Researcher: The starting design is a 63-residue minibinder for a 2-phospho-L-lactate guanylyltransferase from Prauserella.

The target is: MQHHRGDGMWNVVVPLKELNSAKSRLRRGGLDARTYARAFALDTVAAIRGCASVGEIVVVTDDREIRRALRRFGCHFCAQGPLPGLNTAIRVGRDHLRRLFGADPCAALVGDLPALRSAELDDALRIAVDTGGQAFVTDTSGTGTTLLAAADPVLLNPSFGWGSAGLHEKAGAVRLAGEYPTLSLDVDTPAGLESAAAYGLGVHTSRLRQRTPATPR

The binder is: MKTEREIFYEKNKKRIDKLKEKLKKLGFPFDDNYGKYGLTPEDLPEFEKFLKNGAFEKYLKKD

Co-folded model of the target and the binder:
């Protein structure tokens, strides 16, 4: 029996435009925001590729260096287009996957999860299959969203950003109640980076953090 | 109970409605695509900047 991709397999959208424009809190902590955003993206996508339940990955970015670095993970790439915003990028990626692969299940995952464990994402996607609509995982604050998933991709209707958990819930998305310490841990601040490090960082973020000066000036 | 995004919309209603009216005149009715509360605090200035720079009009040009 030949394996069929599609059955139980998820396609994942990773919007990276937000990472290039939104890391001001890391900058205020003295970190090179673009370099860290690149490392976060590499570690996030590596973890997604490690998931048994993930088929196709589309990365939405205009950044040629990030595209080049992610090529080895077998990703599709698309440009964000003219409209700004994280939810625009997710819609572009969702529509790209639908054109190429039809009605396969689709999830949107933020690209700043440097401690993400593949097992957590696999578990969340496995549970999301049975929700009948959208399912989501909050960030550690409980007010944002790191993952939005829909087994029927026409139902994937993202409202990511500040306060998104409430909007997703009001729209009928099911909040997944599993243990997701690394899937919930998007990194926006130096303190967040330290929290992520306690769970174990991916190799790209770990290597970069080791090069950071040991003593503040 | 209103969500934090609904409260944001109410607090910034004049700004957001003005932006949405400009988008509608350009052929992009925002609410149909993103929902009534689809603008985040981060999105609002970015959409305003995009419209001010004329980039949206150039991309939607018919010629």
């Amino acid at each position: 029996m030949q394996h069929h991709r599609g059955d139980g397999m998820w396609n994942v959208v990773v919007p990276l435009k937000e990472l290039n424009s939104a890391k001001s809190r890391l900058r205020r902590g003295g970190l090179d925001a673009r370099t860290y955003a690149r490392a976060f993206a590499l570690d996030t996508v590596a973890a997604i590729r490690g998931c048994a339940s993930v088929g196709e990955i589309v990365v939405v970015t205009d950044d040629r260096e990030i595209r080049r670095a992610l090529r080895r993970f077998g990703c599709h790439f698309c440009a964000q287009g003219p409209l700004p915003g994280l939810n625009t990028a997710i819609r572009v990626g969702r529509d790209h996957l639908r054109r190429l692969f039809g009605a396969d299940p689709c999830a949107a995952l933020v690209g700043d999860l440097p401690a993400l464990r593949s097992a957590e994402l696999d578990d969340a996607l496995r549970i999301a299959v049975d929700t009948g609509g959208q399912a989501f995982v909050t960030d550690t604050s409980g007010t944002g969203t790191t993952l939005l998933a829909a087994a029927d991709p026409v139902l994937l209707n993202p409202s990511f950003g500040w306060g998104s958990a409430g909007l997703h819930e009001k729209a009928g998305a099911v909040r997944l109640a599993g243990e997701y310490p690394t899937l919930s841990l998007d990194v926006d601040t130096p303190a967040g980076l330290e929290s992520a490090a306690a769970y174990g960082l991916g190799v790209h973020t770990s290597r970069l953090r080791q090069r950071t000066p040991a003593t503040p000036r | 109970m209103k969500t934090e995004r609904e409260i944001f919309y109410e607090k910034n209603k004049k700004r957001i409605d003005k932006l949405k009216e400009k988008l509608k005149k350009l052929g992009f009715p925002f609410d149909d695509n993103y929902g009534k509360y689809g603008l985040t605090p981060e999105d609002l200035p970015e959409f305003e900047k995009f419209l001010k720079n004329g980039a949206f009009e150039k991309y939607l040009k018919k010629d």

How does it sit?

Modeller: These structures and outcomes are all computed, with no experimental check. The binder's first helix lies against target W162, G163, L167 and K170, and its second meets T88, R91 and L167. Binder F28, E46, F47, F50, F56 and Y59 gather around the target loop P82, L83 and P84.

Researcher: How does the first step, E6N, change binding?

Modeller: It is predicted to erode binding severely. Binder E6, in the first helix, rests against target K170 and forms a salt bridge with it. Asparagine is shorter and neutral, so it probably cannot replace that pairing, and no reliable pose emerges.

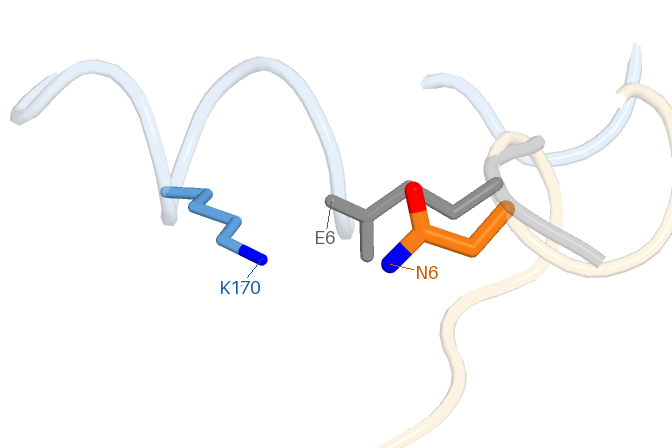
E6N near target K170, overlaid on the earlier pose, with the old side chain gray, the new one orange and the target blue. Each close-up shows one of several predicted models, with close polar atoms joined by dashes; a bond that most other predictions lack is treated as absent in the text.

Researcher: Does E6I tighten or loosen the complex?

Modeller: It loosens the modelled complex, though less drastically, and the placement is again uncertain. Isoleucine offers hydrophobic surface but no charge. Both replacements give up the salt bridge, which suggests that it matters. The starting design stays.

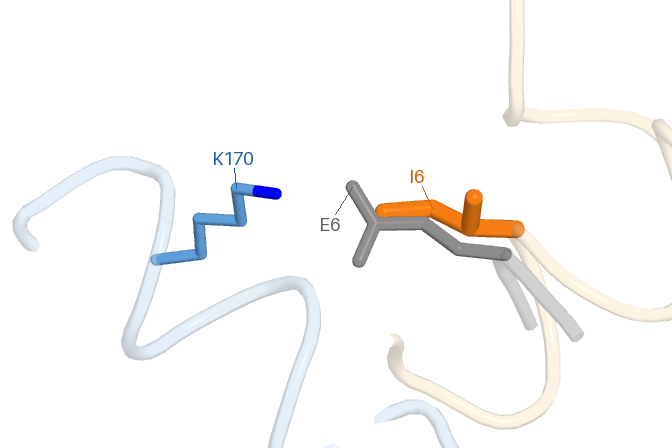
E6I beside target K170.

Researcher: What happens with N33E?

Modeller: Predicted binding goes up. In the second helix, binder N33 makes a backbone hydrogen bond to target R91. Glutamate instead touches and hydrogen-bonds to target N157, plausibly thanks to its longer reach. Binder Y34 and Y37 also gain hydrogen bonds involving the backbone, with target T88 and S159 respectively. This becomes the best design so far.

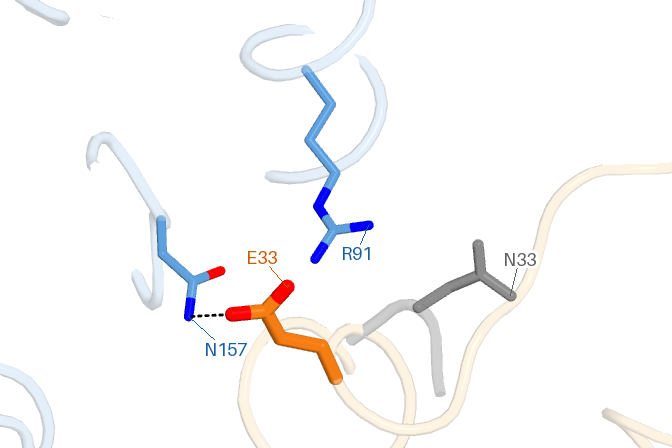
N33E with target R91 and N157.

Researcher: Building on that, what does T40W do?

Modeller: It sharply erodes predicted binding. Binder T40 sits in a loop and only grazes target N87, F160 and G161. With tryptophan, the binder finds no dependable position. There may be too little room for so large a ring, and the mutation is dropped.

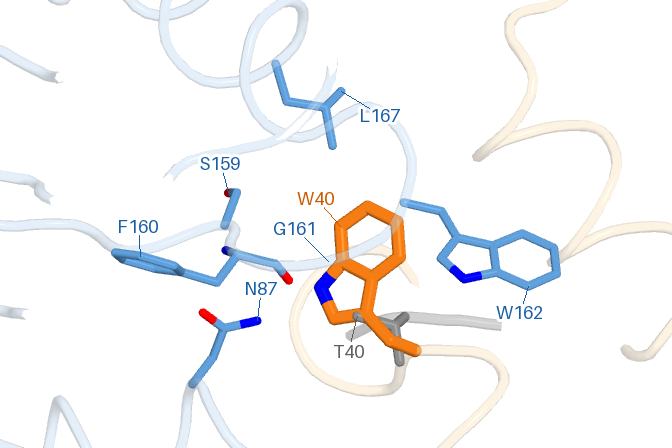
T40W among target N87, S159, F160, G161, W162 and L167.

Researcher: Is the complex tighter or looser with F50R?

Modeller: Much tighter, in the prediction. Binder F50, in the third helix, leans on target P82 and L83. Arginine lies against P84, hydrogen-bonds to the backbone of P82 and forms a salt bridge with target E18. It seems to suit this spot by combining a greasy stem with a polar tip. Binder L23 also reaches target L83, while Y34 loses its bond to the T88 backbone. R50 joins E33 in the best design so far.

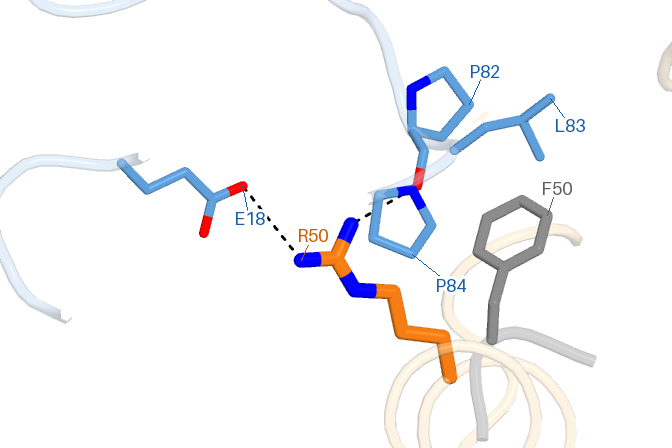
F50R with target E18, P82, L83 and P84.

Researcher: Where does binding go with M1Q?

Modeller: It is expected to stay about level. The binder's first residue bonds to target K170 through its backbone, which either amino acid can supply. The salt bridge from R50 to target E18 disappears without an evident cost, so it may be dispensable. M1 is kept.

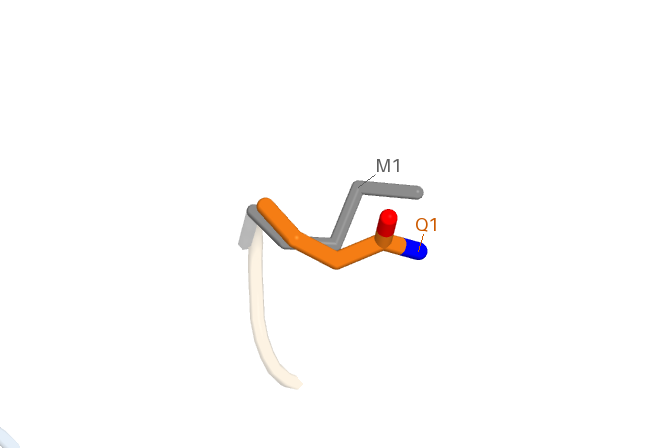
M1Q, with no target residue close enough to draw.

Researcher: How do Y37N and E46V together change binding?

Modeller: They boost predicted binding. Position 37, in the binder's second helix, gives up tyrosine's contact with target L167 but keeps its backbone bond to S159. Position 46, in the third helix, touches target P84 before and after, and valine is a natural nonpolar partner for proline.

Elsewhere, binder E33 gains a salt bridge with target R91 and contact with N157, and Y34 settles against T88. Binder R5 loses hydrogen bonds to the backbones of target S159, F160 and W162. Neither mutation can be credited alone, and both enter the best design so far.

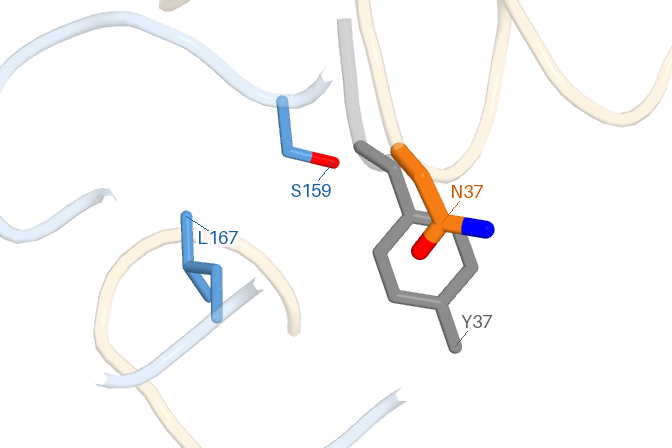
Y37N with target S159 and L167.

Researcher: Do E33N and Y34L together tighten or loosen it?

Modeller: They loosen the modelled complex greatly. Binder E33 pairs with target R91 and touches N157, whereas asparagine holds no lasting contact. Y34 covers target N87, T88 and R91, but leucine meets L83 instead. Binder P29 leaves L83, and N37 loses its bond to S159.

R5 regains bonds to the target's F160 and W162 backbones, and R50 comes to rest on P82, but these evidently do not compensate. The blame cannot be divided between the mutations, and neither is kept.

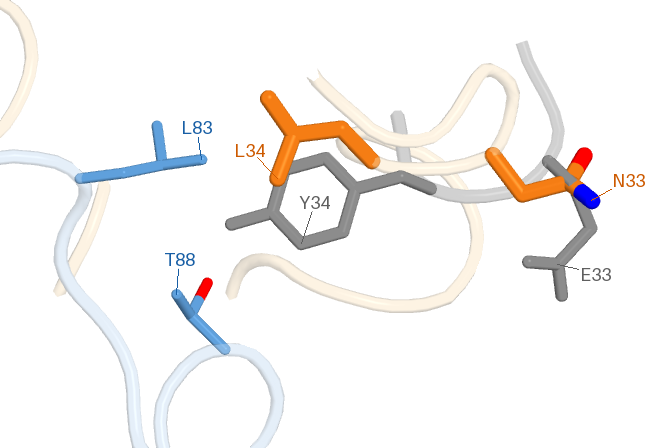
Y34L and E33N with target L83 and T88, the old binder overlaid on the new pose.

Researcher: What happens with V46F?

Modeller: Predicted binding falls steeply, with no trustworthy pose. Binder V46 sits against target P84. Phenylalanine is also hydrophobic, but may be too bulky for a place that accommodates valine or flexible glutamate. V46 stays.

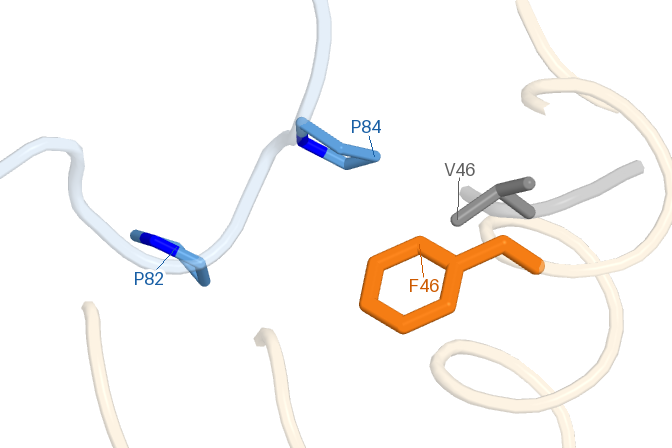
V46F beside target P82 and P84.

Researcher: And the effect of D43L?

Modeller: It is predicted to erode binding badly. Binder D43, also in the third helix, touches target P84, and the leucine variant has no clear placement. That contact alone does not explain the loss. Aspartate can stabilize the start of a helix, but that is only a guess here. D43 is retained.

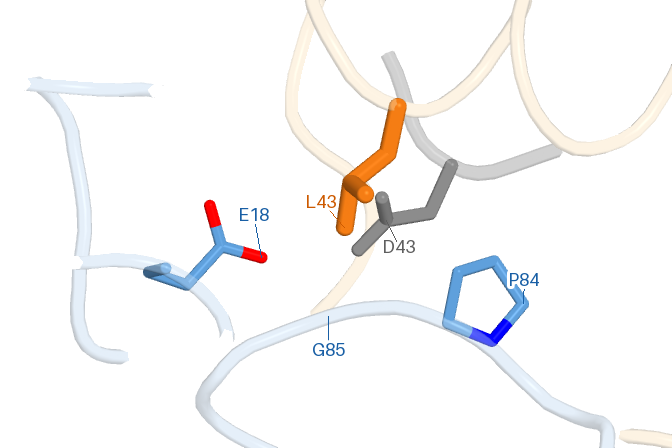
D43L near target E18, P84 and G85.

Researcher: Does the next step, R5L with R50D, tighten or loosen the complex?

Modeller: It loosens it drastically in the model, leaving the arrangement unresolved. Binder R5 lies on target L167, and R50 hydrogen-bonds to the P82 backbone. Leucine might still pack, but aspartate cannot donate that bond and could be repelled by target E18. Either mutation could be responsible, and both arginines stay.

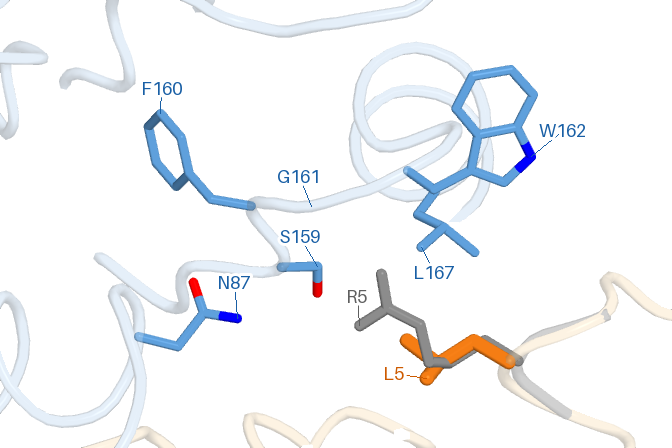
R5L near target N87, S159, F160, G161, W162 and L167, overlaid on the earlier pose.

Researcher: What becomes of binding with E33I?

Modeller: It likely drops a long way, and the prediction settles on no convincing pose. Isoleucine cannot reproduce binder E33's salt bridge with target R91, and it puts a branched hydrocarbon beside polar N157. The mutation is discarded.

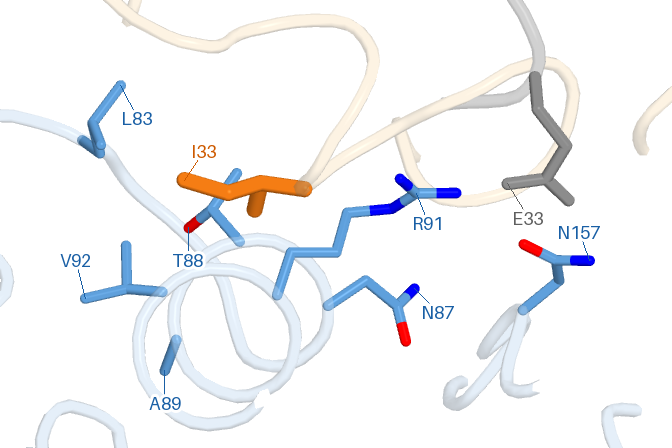
E33I near target L83, N87, T88, A89, R91, V92 and N157, overlaid on the earlier pose.

Researcher: How about E33G?

Modeller: It heavily erodes predicted binding, again without a firm placement. Glycine has no side chain to offer target R91 or N157, and may destabilize the helix. Since bulky and minimal replacements both fare poorly, glutamate's charge and reach seem to count. E33 stays.

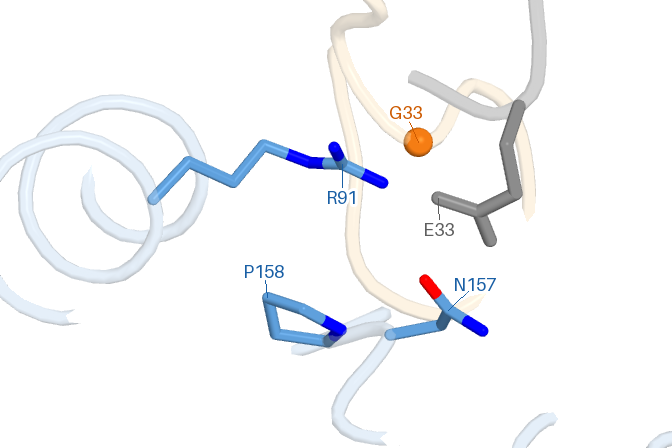
E33G with target R91, N157 and P158, overlaid on the earlier pose.

Researcher: Is the complex tighter or looser with Y34W?

Modeller: Far looser, by the prediction, with the docking in doubt. Binder Y34 fits against target N87, T88 and R91. Tryptophan remains aromatic but is wider and lacks the hydroxyl, so this patch may need tyrosine's particular shape. Y34 is kept.

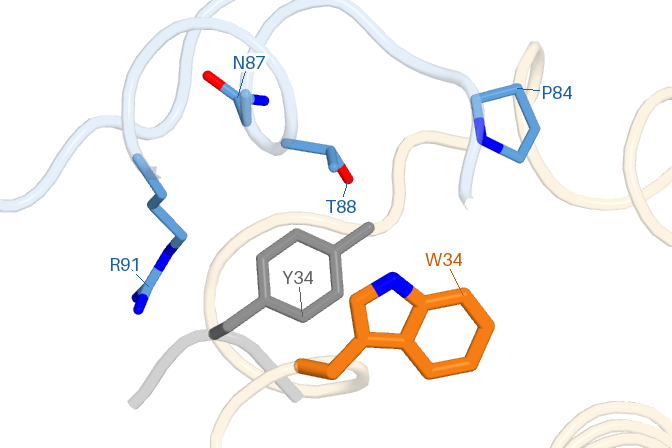
Y34W with target P84, N87, T88 and R91.

Researcher: What happens with F28I?

Modeller: Expected binding goes down sharply, and no credible pose is found. From a binder loop, F28 covers target P82 and L83. Isoleucine is hydrophobic too, but probably lacks the reach and flat face to cover both. F28 remains.

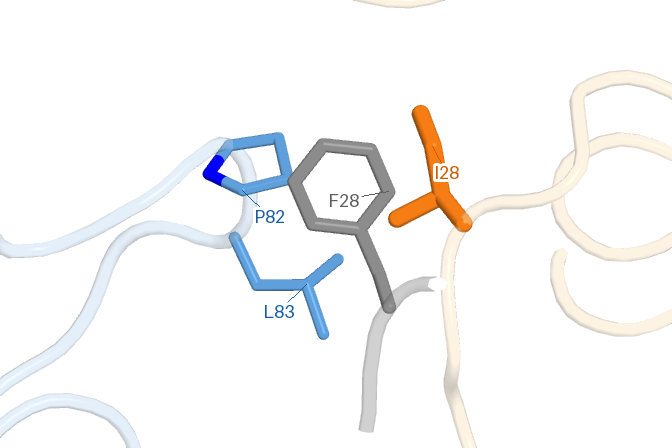
F28I beside target P82 and L83.

Researcher: Which design is best overall?

Modeller: The one carrying N33E, Y37N, E46V and F50R. It has a confidently modelled interface and is predicted to bind far better than the start.

Its sequence is: MKTEREIFYEKNKKRIDKLKEKLKKLGFPFDDEYGKNGLTPEDLPVFEKRLKNGAFEKYLKKD

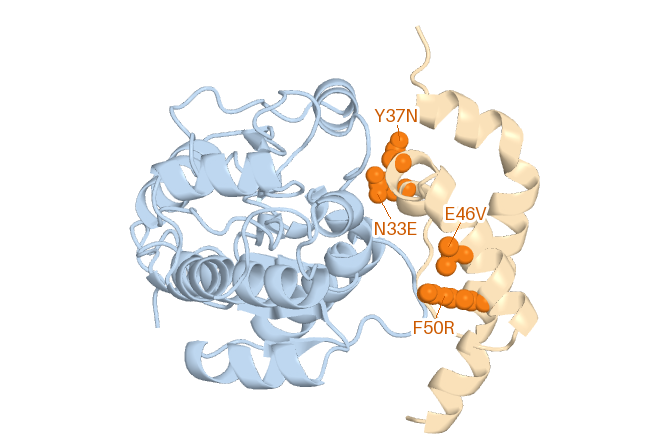
The final complex, with the target pale blue, the binder pale orange and the changed side chains as orange spheres.

Researcher: What does this target want from a binder?

Modeller: The predictions favor a closely fitted, largely hydrophobic cover for target P82, L83 and P84. Binder F28, F47, F56 and Y59 supply rings, V46 a compact side chain and R50 a hydrogen bond to the backbone, with D43 alongside. They also favor acids facing the target's basic residues, with binder E6 at K170 and binder D31 and E33 at R91. Tyrosine at binder position 34 suits target N87, T88 and R91.

They disfavor removing the charge at binder positions 6, 33 or 43, placing bulky rings at 40 or 46, replacing both R5 and R50 with leucine and aspartate, and assuming that a similar side chain can stand in for F28 or Y34.